# Antibody variants against poxvirus profilin

Target, profilin from Poxviridae: MAAEWHKIIEDVSKNNKFEDAAIVDYKTKKNVLAAIPNRTFAKIIPGEVIALITNRNILKPRIGQKFFIVYTNSLMDENTYTMELLTGYAPVSPIVIARTHTALIFLMGKPTTSRREVYRTCRDYATNVRATGN

Starting antibody Fv: VH: QVQLVQSGAEVKKPGASVKVSCKASGYTFTFTLIHWVRQAPGQGLEWMGYIIFPYGFTSYHQNFKDRVTMTRDTSISTAYMELSRLRSDDTAVYYCARPDEEIDVLFLWGIWGQGTTVTVSS VL: DIVMSQSPSSLSASVGDRVTITCKSSQSLLYSSDGKNFLAWYQQKPGKSPKLLIYWASTRASGVPDRFSGSGSGTDFTLTISSLQPEDFATYYCQQTVKTYTFGQGTKLEIK

Predicted starting complex, target first:
């Protein structure tokens, strides 16, 4: 399982459309399982994860010590399992969080990357992981 | 034919407030940013701030933050900009602008309203 | 704020001329992680709202004629009109699109 998380991060790191990514446990320790190093999502802490999964009305979450703005929240919906956000700081960039059975996949696009591409990529990774039982 | 349609010209006295509207014409807003820009007679363009539709989160330029309020009404796909304590140097054309749907990059403003002339005279 | 400086403030030219307008920013607009310059060019005709011409320094917006081109990187940018047409009478603005979205002061282009 750890090797699969690192493969996802490696794939995203090689893709010039994305700025940041991390995979974070939400079931037990709520720790970062894999991340692009030295970026915002690598700094996610358990309290931030708890807020995302428990507060259905969260609007301005803190993630990796920075603020974001939620504009669509279906994270805990089993059919959709995504949250869509923007950076709360410049430059404005799109983010998607997708929930698997065991983890949250965080994906940030570059400011020039369309919201639709970030959404599809993040959701596709989560769907593929869900197909393995995770 | 995505358009933004703004409210009509306003004449105001110093000390008053003005509220300009910016409405999606022939469609409804989904998620977008509505930026506000003004242009004094014979002058350049000056960014004032934006509002996130539909949430209403705002970001104001420092020069306007104490006098500007941006709001929205989701039921009629309309954004508003209100400028208070008007002075003669607030005389300008006020524009709203948003990202083009085709590009879908939030800081590239392909769609502009027609402008609203606000005249402040004593 | 990132300061945007355009040159010249105004110019006159004849139909068919090649025109070049420059824009300098107080900070680099090139984002290494993105590889893009966050610089746009707008055209504004009298009594009209601005029209987006160029974004990311060199990408033409949809429907913009080939005679318009943008170039430059970092802090120094140019807009070129390769063969000036009568309908190109306008004021041209550069804009940084990183934050606070400041515009240059404008360049008024008058056709002889």
């Amino acid at each position: 399982m750890a090797a699969e998380w690192h493969k996802i991060i490696e794939d995203v790191s090689k893709n010039n459309k994305f700025e940041d990514a991390a995979i974070v446990d939400y079931k037990t320790k709520k720790n970062v399982l894999a991340a692009i190093p030295n970026r915002t999502f690598a700094k996610i802490i358990p309290g931030e994860v708890i807020a995302l999964i428990t507060n259905r009305n969260i609007l301005k979450p803190r993630i990796g010590q920075k603020f974001f703005i939620v504009y669509t929240n279906s994270l805990m919906d089993e059919n959709t399992y995504t949250m869509e956000l923007l950076t709360g700081y410049a430059p404005v960039s799109p983010i998607v969080i997708a929930r698997t059975h065991t983890a949250l996949i965080f994906l940030m696009g570059k400011p020039t990357t369309s919201r639709r591409e970030v959404y599809r990529t993040c959701r596709d990774y989560a769907t593929n992981v869900r197909a393995t039982g995770n | 034919q995505v358009q933004l349609v703004q409210s009509g010209a306003e004449v105001k006295k110093p000390g008053a407030s003005v509220k300009v509207s910016c409405k999606a014409s022939g469609y409804t807003f989904t998620f977008t940013l509505i930026h506000w820009v003004r242009q004094a007679p014979g002058q350049g363009l000056e960014w004032m701030g934006y509002i996130i539709f539909p949430y209403g989160f705002t970001s104001y330029h420092q020069n306007f933050k104490d006098r500007v309020t941006m709001t929205r009404d989701t039921s009629i796909s309309t954004a508003y900009m209100e400028l208070s304590r008007l002075r003669s140097d607030d005389t300008a054309v006020y524009y709203c602008a948003r990202p083009d749907e085709e590009i879908d990059v939030l800081f590239l403003w392909g769609i502009w309203g027609q402008g609203t002339t606000v005249t402040v005279s004593s | 704020d990132i300061v945007m400086s355009q040159s010249p403030s105004s110019l006159s030219a004849s139909v068919g001329d090649r025109v070049t307008i420059t824009c300098k920013s107080s900070q680099s607009l090139l984002y290494s992680s993105d590889g893009k310059n966050f610089l746009a060019w707008y055209q504004q005709k009298p009594g009209k709202s601005p029209k987006l011409l160029i974004y990311w320094a060199s990408t033409r917006a949809s429907g913009v004629p080939d005679r318009f081109s943008g170039s430059g990187s970092g802090t120094d940018f140019t807009l070129t009109i390769s063969s000036l047409q009568p309908e190109d009478f306008a004021t041209y603005y550069c804009q940084q699109t990183v934050k606070t979205y400041t515009f240059g002061q404008g360049t008024k282009l008058e056709i002889k």

All structures and binding outcomes described here are computational predictions, and none has been measured.

1. The first variant combined heavy-chain D to W at position 104, light-chain D to M at position 34 and light-chain V to M at position 98 (numbering each chain sequentially). It came out behind the starting design in the prediction. Heavy-chain D104 had formed salt bridges with target R115 and R116, light-chain D34 had hydrogen-bonded to target T112, and light-chain V98 had grazed target A90 and P91. The variant could not be placed reliably, so lost polar contacts were only a possible cause. The start remained the incumbent, the best design so far and the parent of the next variant.

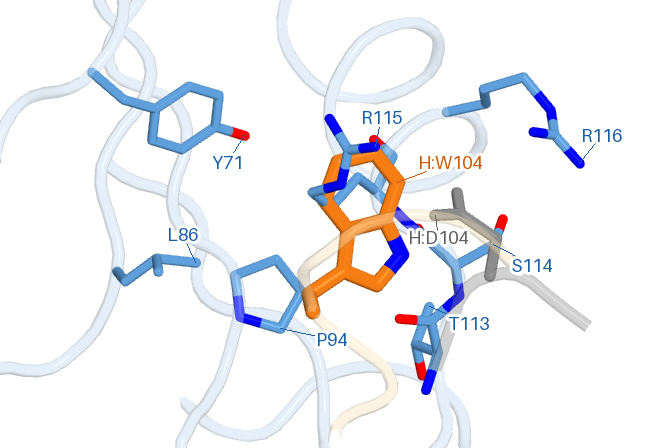
Heavy-chain D to W at position 104, overlaid on the earlier pose near target R115 and R116, with the old side chain gray, the new one orange and target residues blue. The close-ups each come from a single predicted structure, whose polar contacts are dashed; the discussion ignores those that don't recur across predictions.

2. Heavy-chain Y to N at position 55 had a large positive predicted effect and was carried forward. In CDR-H2, the tyrosine had rested against target L59, V70 and Y71 and hydrogen-bonded to the Y71 backbone. Asparagine still touched L59 but bonded to the V70 backbone, while heavy-chain I52 gained contact with target Y71. A compact amide may have fitted this strand better than a bulky ring.

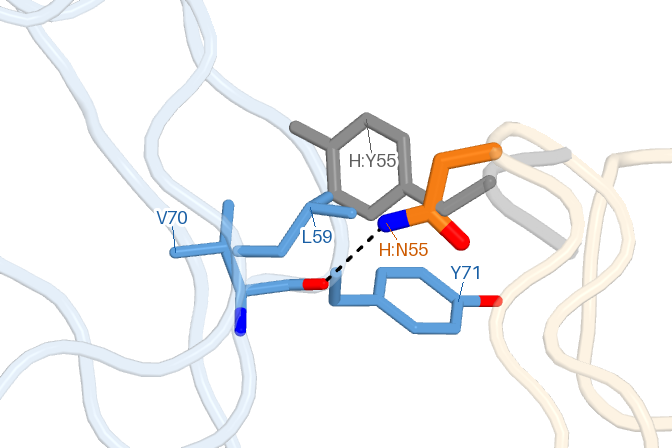
Heavy-chain Y to N at position 55 near target L59, V70 and Y71, with the old binder overlaid on the new pose.

3. With heavy-chain Y to I at position 50, the antibody was expected to be a much weaker binder than the incumbent. This CDR-H2 tyrosine had only brushed target I69, and isoleucine made no lasting target contact. So small a change did not explain the drop, although the ring may have supported neighbouring antibody loops.

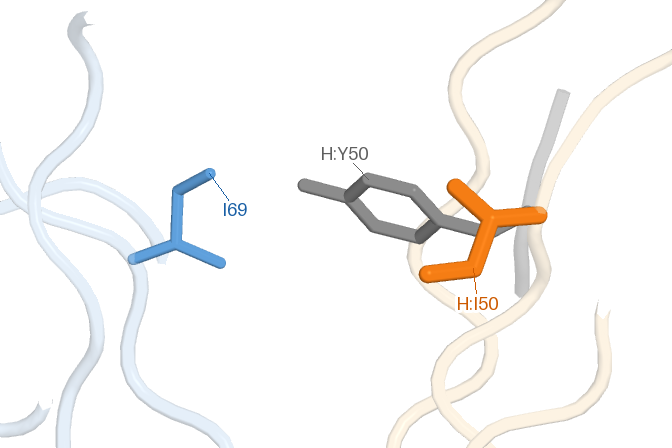
Heavy-chain Y to I at position 50, beside target I69.

4. Heavy-chain F to N at position 107 came out far ahead in the prediction and gave the new incumbent. The CDR-H3 phenylalanine had leaned on target P111, whereas asparagine hydrogen-bonded to the backbone of target V92. Heavy-chain F31 and I52 also gained contact with target L86. The target's loops here seemed to reward a partner for their backbone, which a phenyl ring cannot supply.

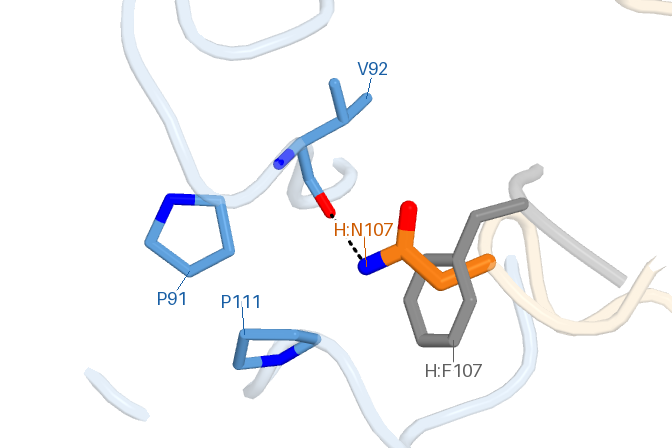
Heavy-chain F to N at position 107, among target P91, V92 and P111.

5. Heavy-chain L to Y at position 106 was predicted to be damaging and was not kept. This CDR-H3 leucine had touched target V92, and tyrosine additionally reached target Y71, L86, P94 and R115. Heavy-chain F31 lost contact with target L86, which might reflect crowding, but the contacts offered no clear explanation. A broader footprint alone did not improve the prediction.

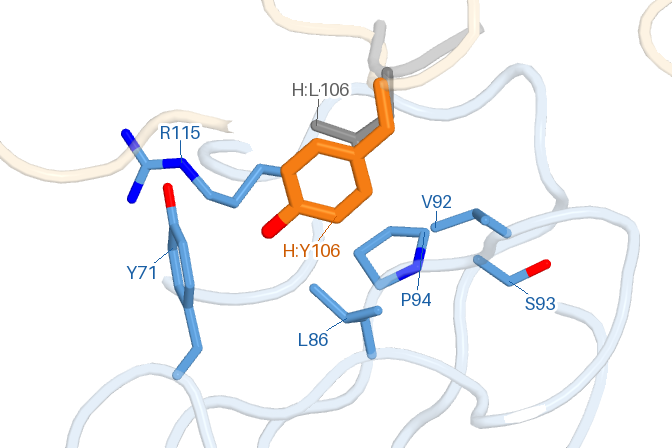
Heavy-chain L to Y at position 106, with target Y71, L86, V92, P94 and R115.

6. Light-chain V to Y at position 98 left the prediction about level, and the incumbent stayed. Either side chain at this CDR-L3 position only skimmed target A90 and P91, which probably explained the indifference. Elsewhere, heavy-chain F31 traded its packing for backbone hydrogen bonds to target Y71 and R115, with no net benefit.

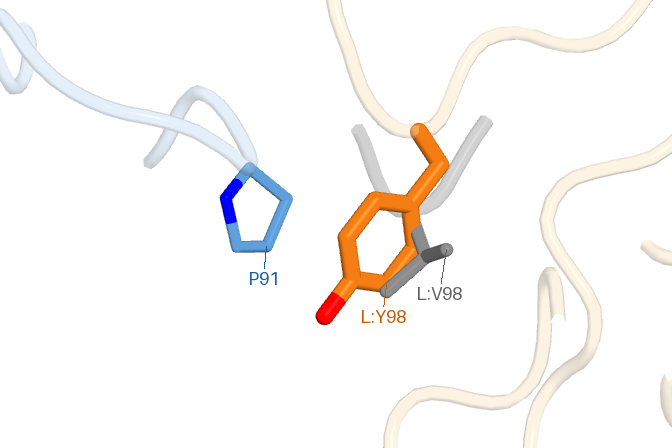
Light-chain V to Y at position 98, beside target P91.

7. For light-chain F to W at position 38, the predicted effect was strongly negative. The CDR-L1 phenylalanine had lain against target P91, P111 and T112, and tryptophan lost P91. The backbones of heavy-chain E101 and E102 also stopped hydrogen-bonding to target R116. The larger ring may have fitted poorly between these target loops and shifted the wider interface.

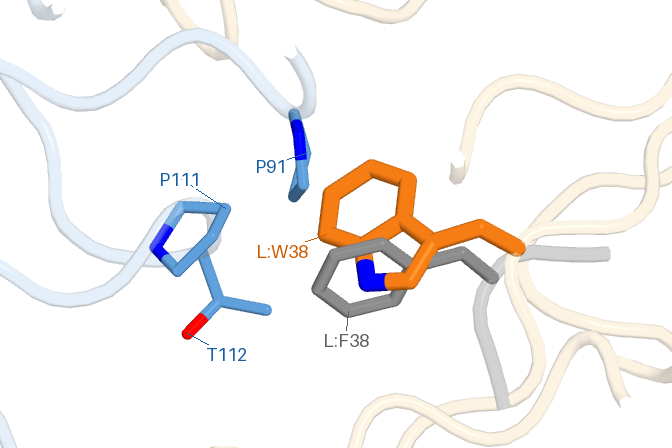
Light-chain F to W at position 38, with target P91, P111 and T112.

8. This variant carried heavy-chain I to L at position 52, heavy-chain D to E at position 104 and light-chain D to Q at position 34. It was inferior to the incumbent by the score. Heavy-chain L52 and light-chain Q34 preserved their predecessors' contacts. Heavy-chain E104 kept the salt bridges to target R115 and R116 but lost aspartate's hydrogen bonds to their backbone, and heavy-chain E101 and E102 lost their bonds to R116. Glutamate's extra length may have held CDR-H3 away, although this mutation was not tested alone.

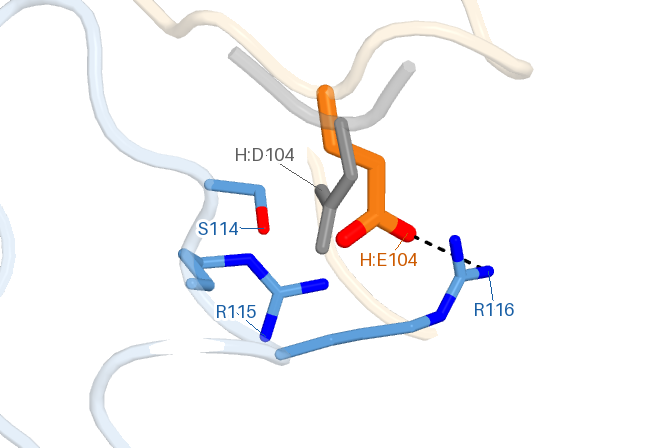
Heavy-chain D to E at position 104, near target S114, R115 and R116.

9. Heavy-chain D to W at position 104, made alone, came out far behind in the prediction. Tryptophan rested on target R115, but the salt bridges and backbone hydrogen bonds with R115 and R116 disappeared, as did the bonds from heavy-chain E101 and E102. This positively charged stretch of target helix appeared to need a short acidic partner, for which aromatic bulk was no substitute.

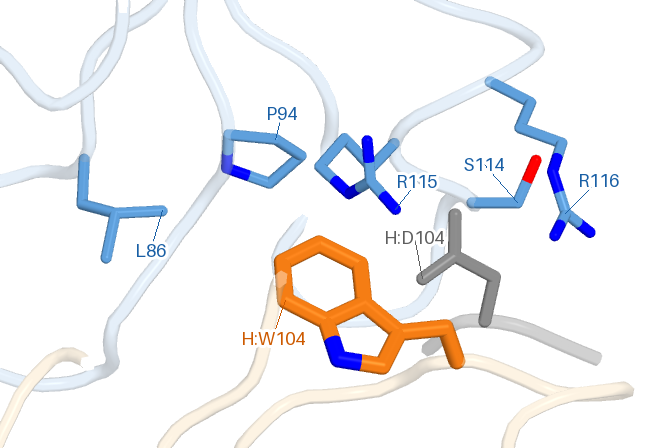
Heavy-chain D to W at position 104, with target L86, P94, R115 and R116.

10. Heavy-chain F to K at position 31, heavy-chain N to Y at position 107 and light-chain V to Y at position 98 came together. The combination was predicted to be advantageous and became the incumbent. In CDR-H1, F31 had contacted target Y71, L86 and R115, whereas K31 lay against target T72, formed a salt bridge with target E84 and bonded through its backbone to R115. Heavy-chain Y107 exchanged the bond to target V92 for packing and a hydrogen bond to the backbone of target P111, and light-chain Y98 settled against target P91. Charge pairing and ring packing on prolines were both plausible gains, but no single mutation could take the credit.

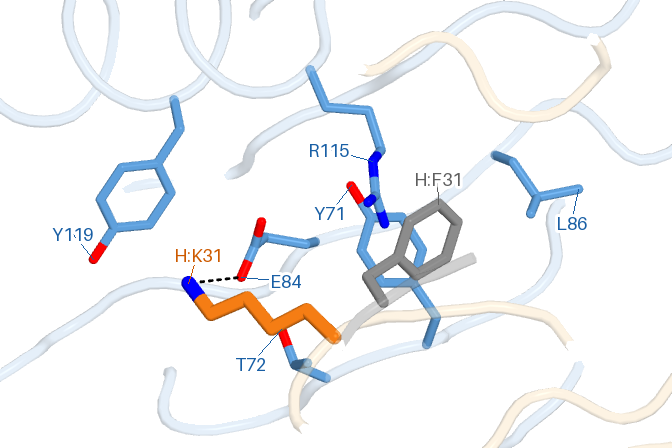
Heavy-chain F to K at position 31, among target Y71, T72, E84, L86 and R115.

11. The next variant joined heavy-chain L to F at position 106 with light-chain Y to F at position 31 and light-chain Y to V at position 98. It was predicted to be tolerated, without displacing the incumbent. Heavy-chain F106 kept target L86 and swapped R115 for V92. Light-chain F31, lacking the hydroxyl, lost the hydrogen bond to target E19 and retained only P91, while light-chain V98 made just glancing contact. The lost contacts were perhaps dispensable, or the changes offset one another.

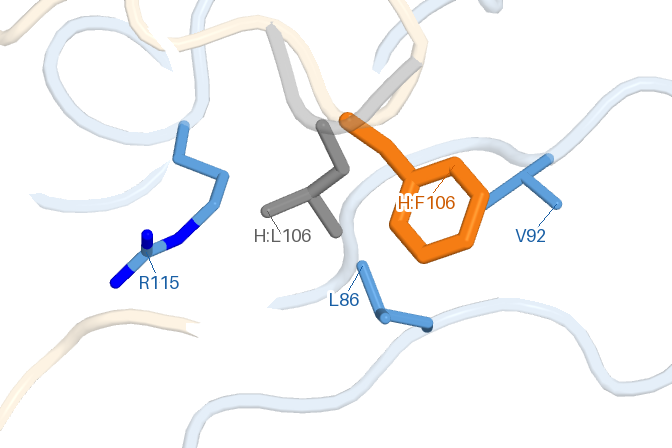
Heavy-chain L to F at position 106, beside target L86, V92 and R115.

12. Heavy-chain N to V at position 55, heavy-chain D to W at position 104 and light-chain D to L at position 34 were combined. This variant was expected to be a weaker binder. Heavy-chain V55 lost the hydrogen bond to target V70, and light-chain L34 lost that to target T112. Heavy-chain W104 left the arginines for target P111, T112 and T113. Each mutation gave up polar bonding for packing, a likely cost, though their separate shares were unknown.

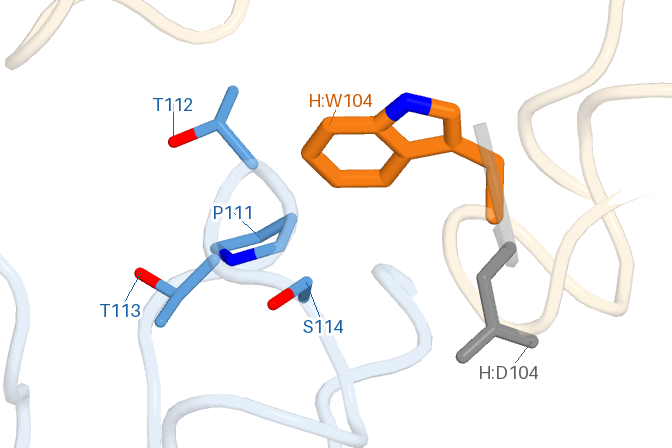
Heavy-chain D to W at position 104 near target P111, T112 and T113, with the old binder overlaid on the new pose.

13. With heavy-chain P to S at position 54, heavy-chain E to P at position 101 and light-chain K to G at position 99, the prediction was essentially unchanged and the incumbent stayed. Heavy-chain S54 replaced packing against target Y71 and T72 with a hydrogen bond to the Y71 backbone. Heavy-chain P101 still bonded to target R116, presumably because that contact used the antibody's backbone. Light-chain G99 gave up target A90 at no evident net cost.

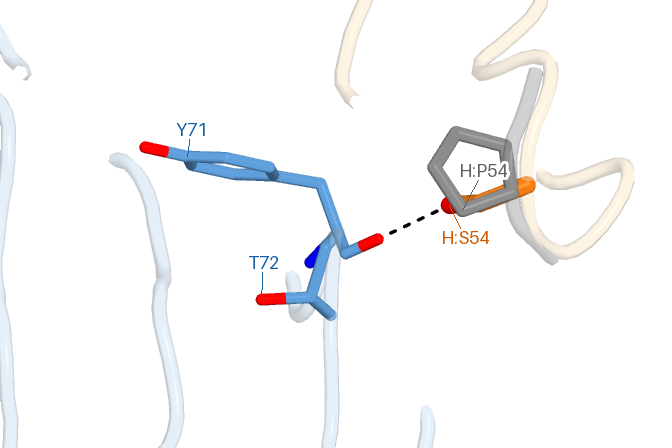
Heavy-chain P to S at position 54, next to target Y71 and T72.

14. Heavy-chain L to Y at position 106, made on the current incumbent, came out about even in the prediction and was not kept. Leucine had touched target L86 and R115, and tyrosine added Y71, V92 and P94. The same mutation had been damaging in variant 5, so its effect seemed to depend on its surroundings. Heavy-chain K31 may have accommodated the ring better than F31 had, but the two parents also differed elsewhere.

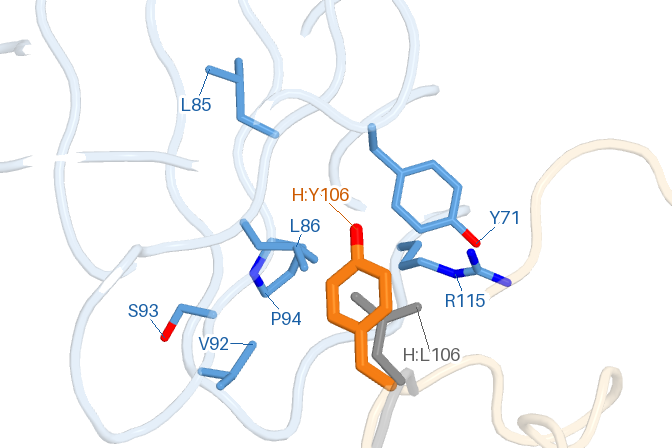
Heavy-chain L to Y at position 106, among target Y71, L86, V92, P94 and R115.

15. Heavy-chain L to I at position 106 had a neutral predicted effect, leaving the incumbent in place. Isoleucine retained target L86 and R115 and added V92. Hydrophobic side chains of this size appeared interchangeable here.

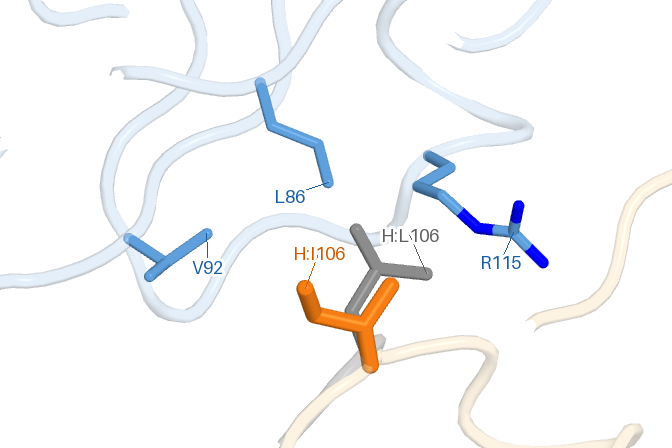
Heavy-chain L to I at position 106, with target L86, V92 and R115.

The best design overall was variant 10, expected to be a much stronger binder than the start. Its net mutations were heavy-chain F to K at position 31, Y to N at position 55 and F to Y at position 107 (by way of N), plus light-chain V to Y at position 98.

Final sequence: VH: QVQLVQSGAEVKKPGASVKVSCKASGYTFTKTLIHWVRQAPGQGLEWMGYIIFPNGFTSYHQNFKDRVTMTRDTSISTAYMELSRLRSDDTAVYYCARPDEEIDVLYLWGIWGQGTTVTVSS VL: DIVMSQSPSSLSASVGDRVTITCKSSQSLLYSSDGKNFLAWYQQKPGKSPKLLIYWASTRASGVPDRFSGSGSGTDFTLTISSLQPEDFATYYCQQTYKTYTFGQGTKLEIK

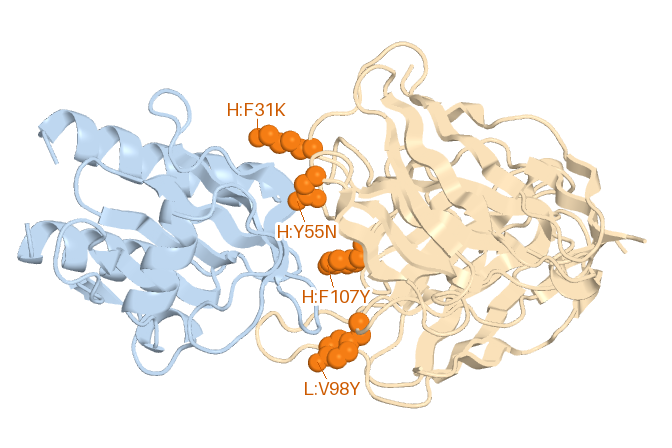
The final complex, with the target pale blue, the antibody pale orange and side chains that differ from the start as orange spheres.

Against this profilin, the predictions favored aspartate at heavy-chain 104, facing target R115 and R116. They also favored side chains that hydrogen-bond to the target's backbone: a small amide at heavy-chain 55, and asparagine or tyrosine at heavy-chain 107. Tyrosine there, like lysine at heavy-chain 31 opposite target E84, was supported only in combination. Heavy-chain Y50 and light-chain F38 were worth retaining, as perhaps was light-chain D34 beside target T112, though it was never changed alone. Leucine or isoleucine sufficed at heavy-chain 106, and light-chain 98 accepted valine or tyrosine. The predictions argued against removing, and probably against lengthening, the acid at heavy-chain 104, against enlarging light-chain 38 to tryptophan, and against trading polar bonds for hydrophobic bulk.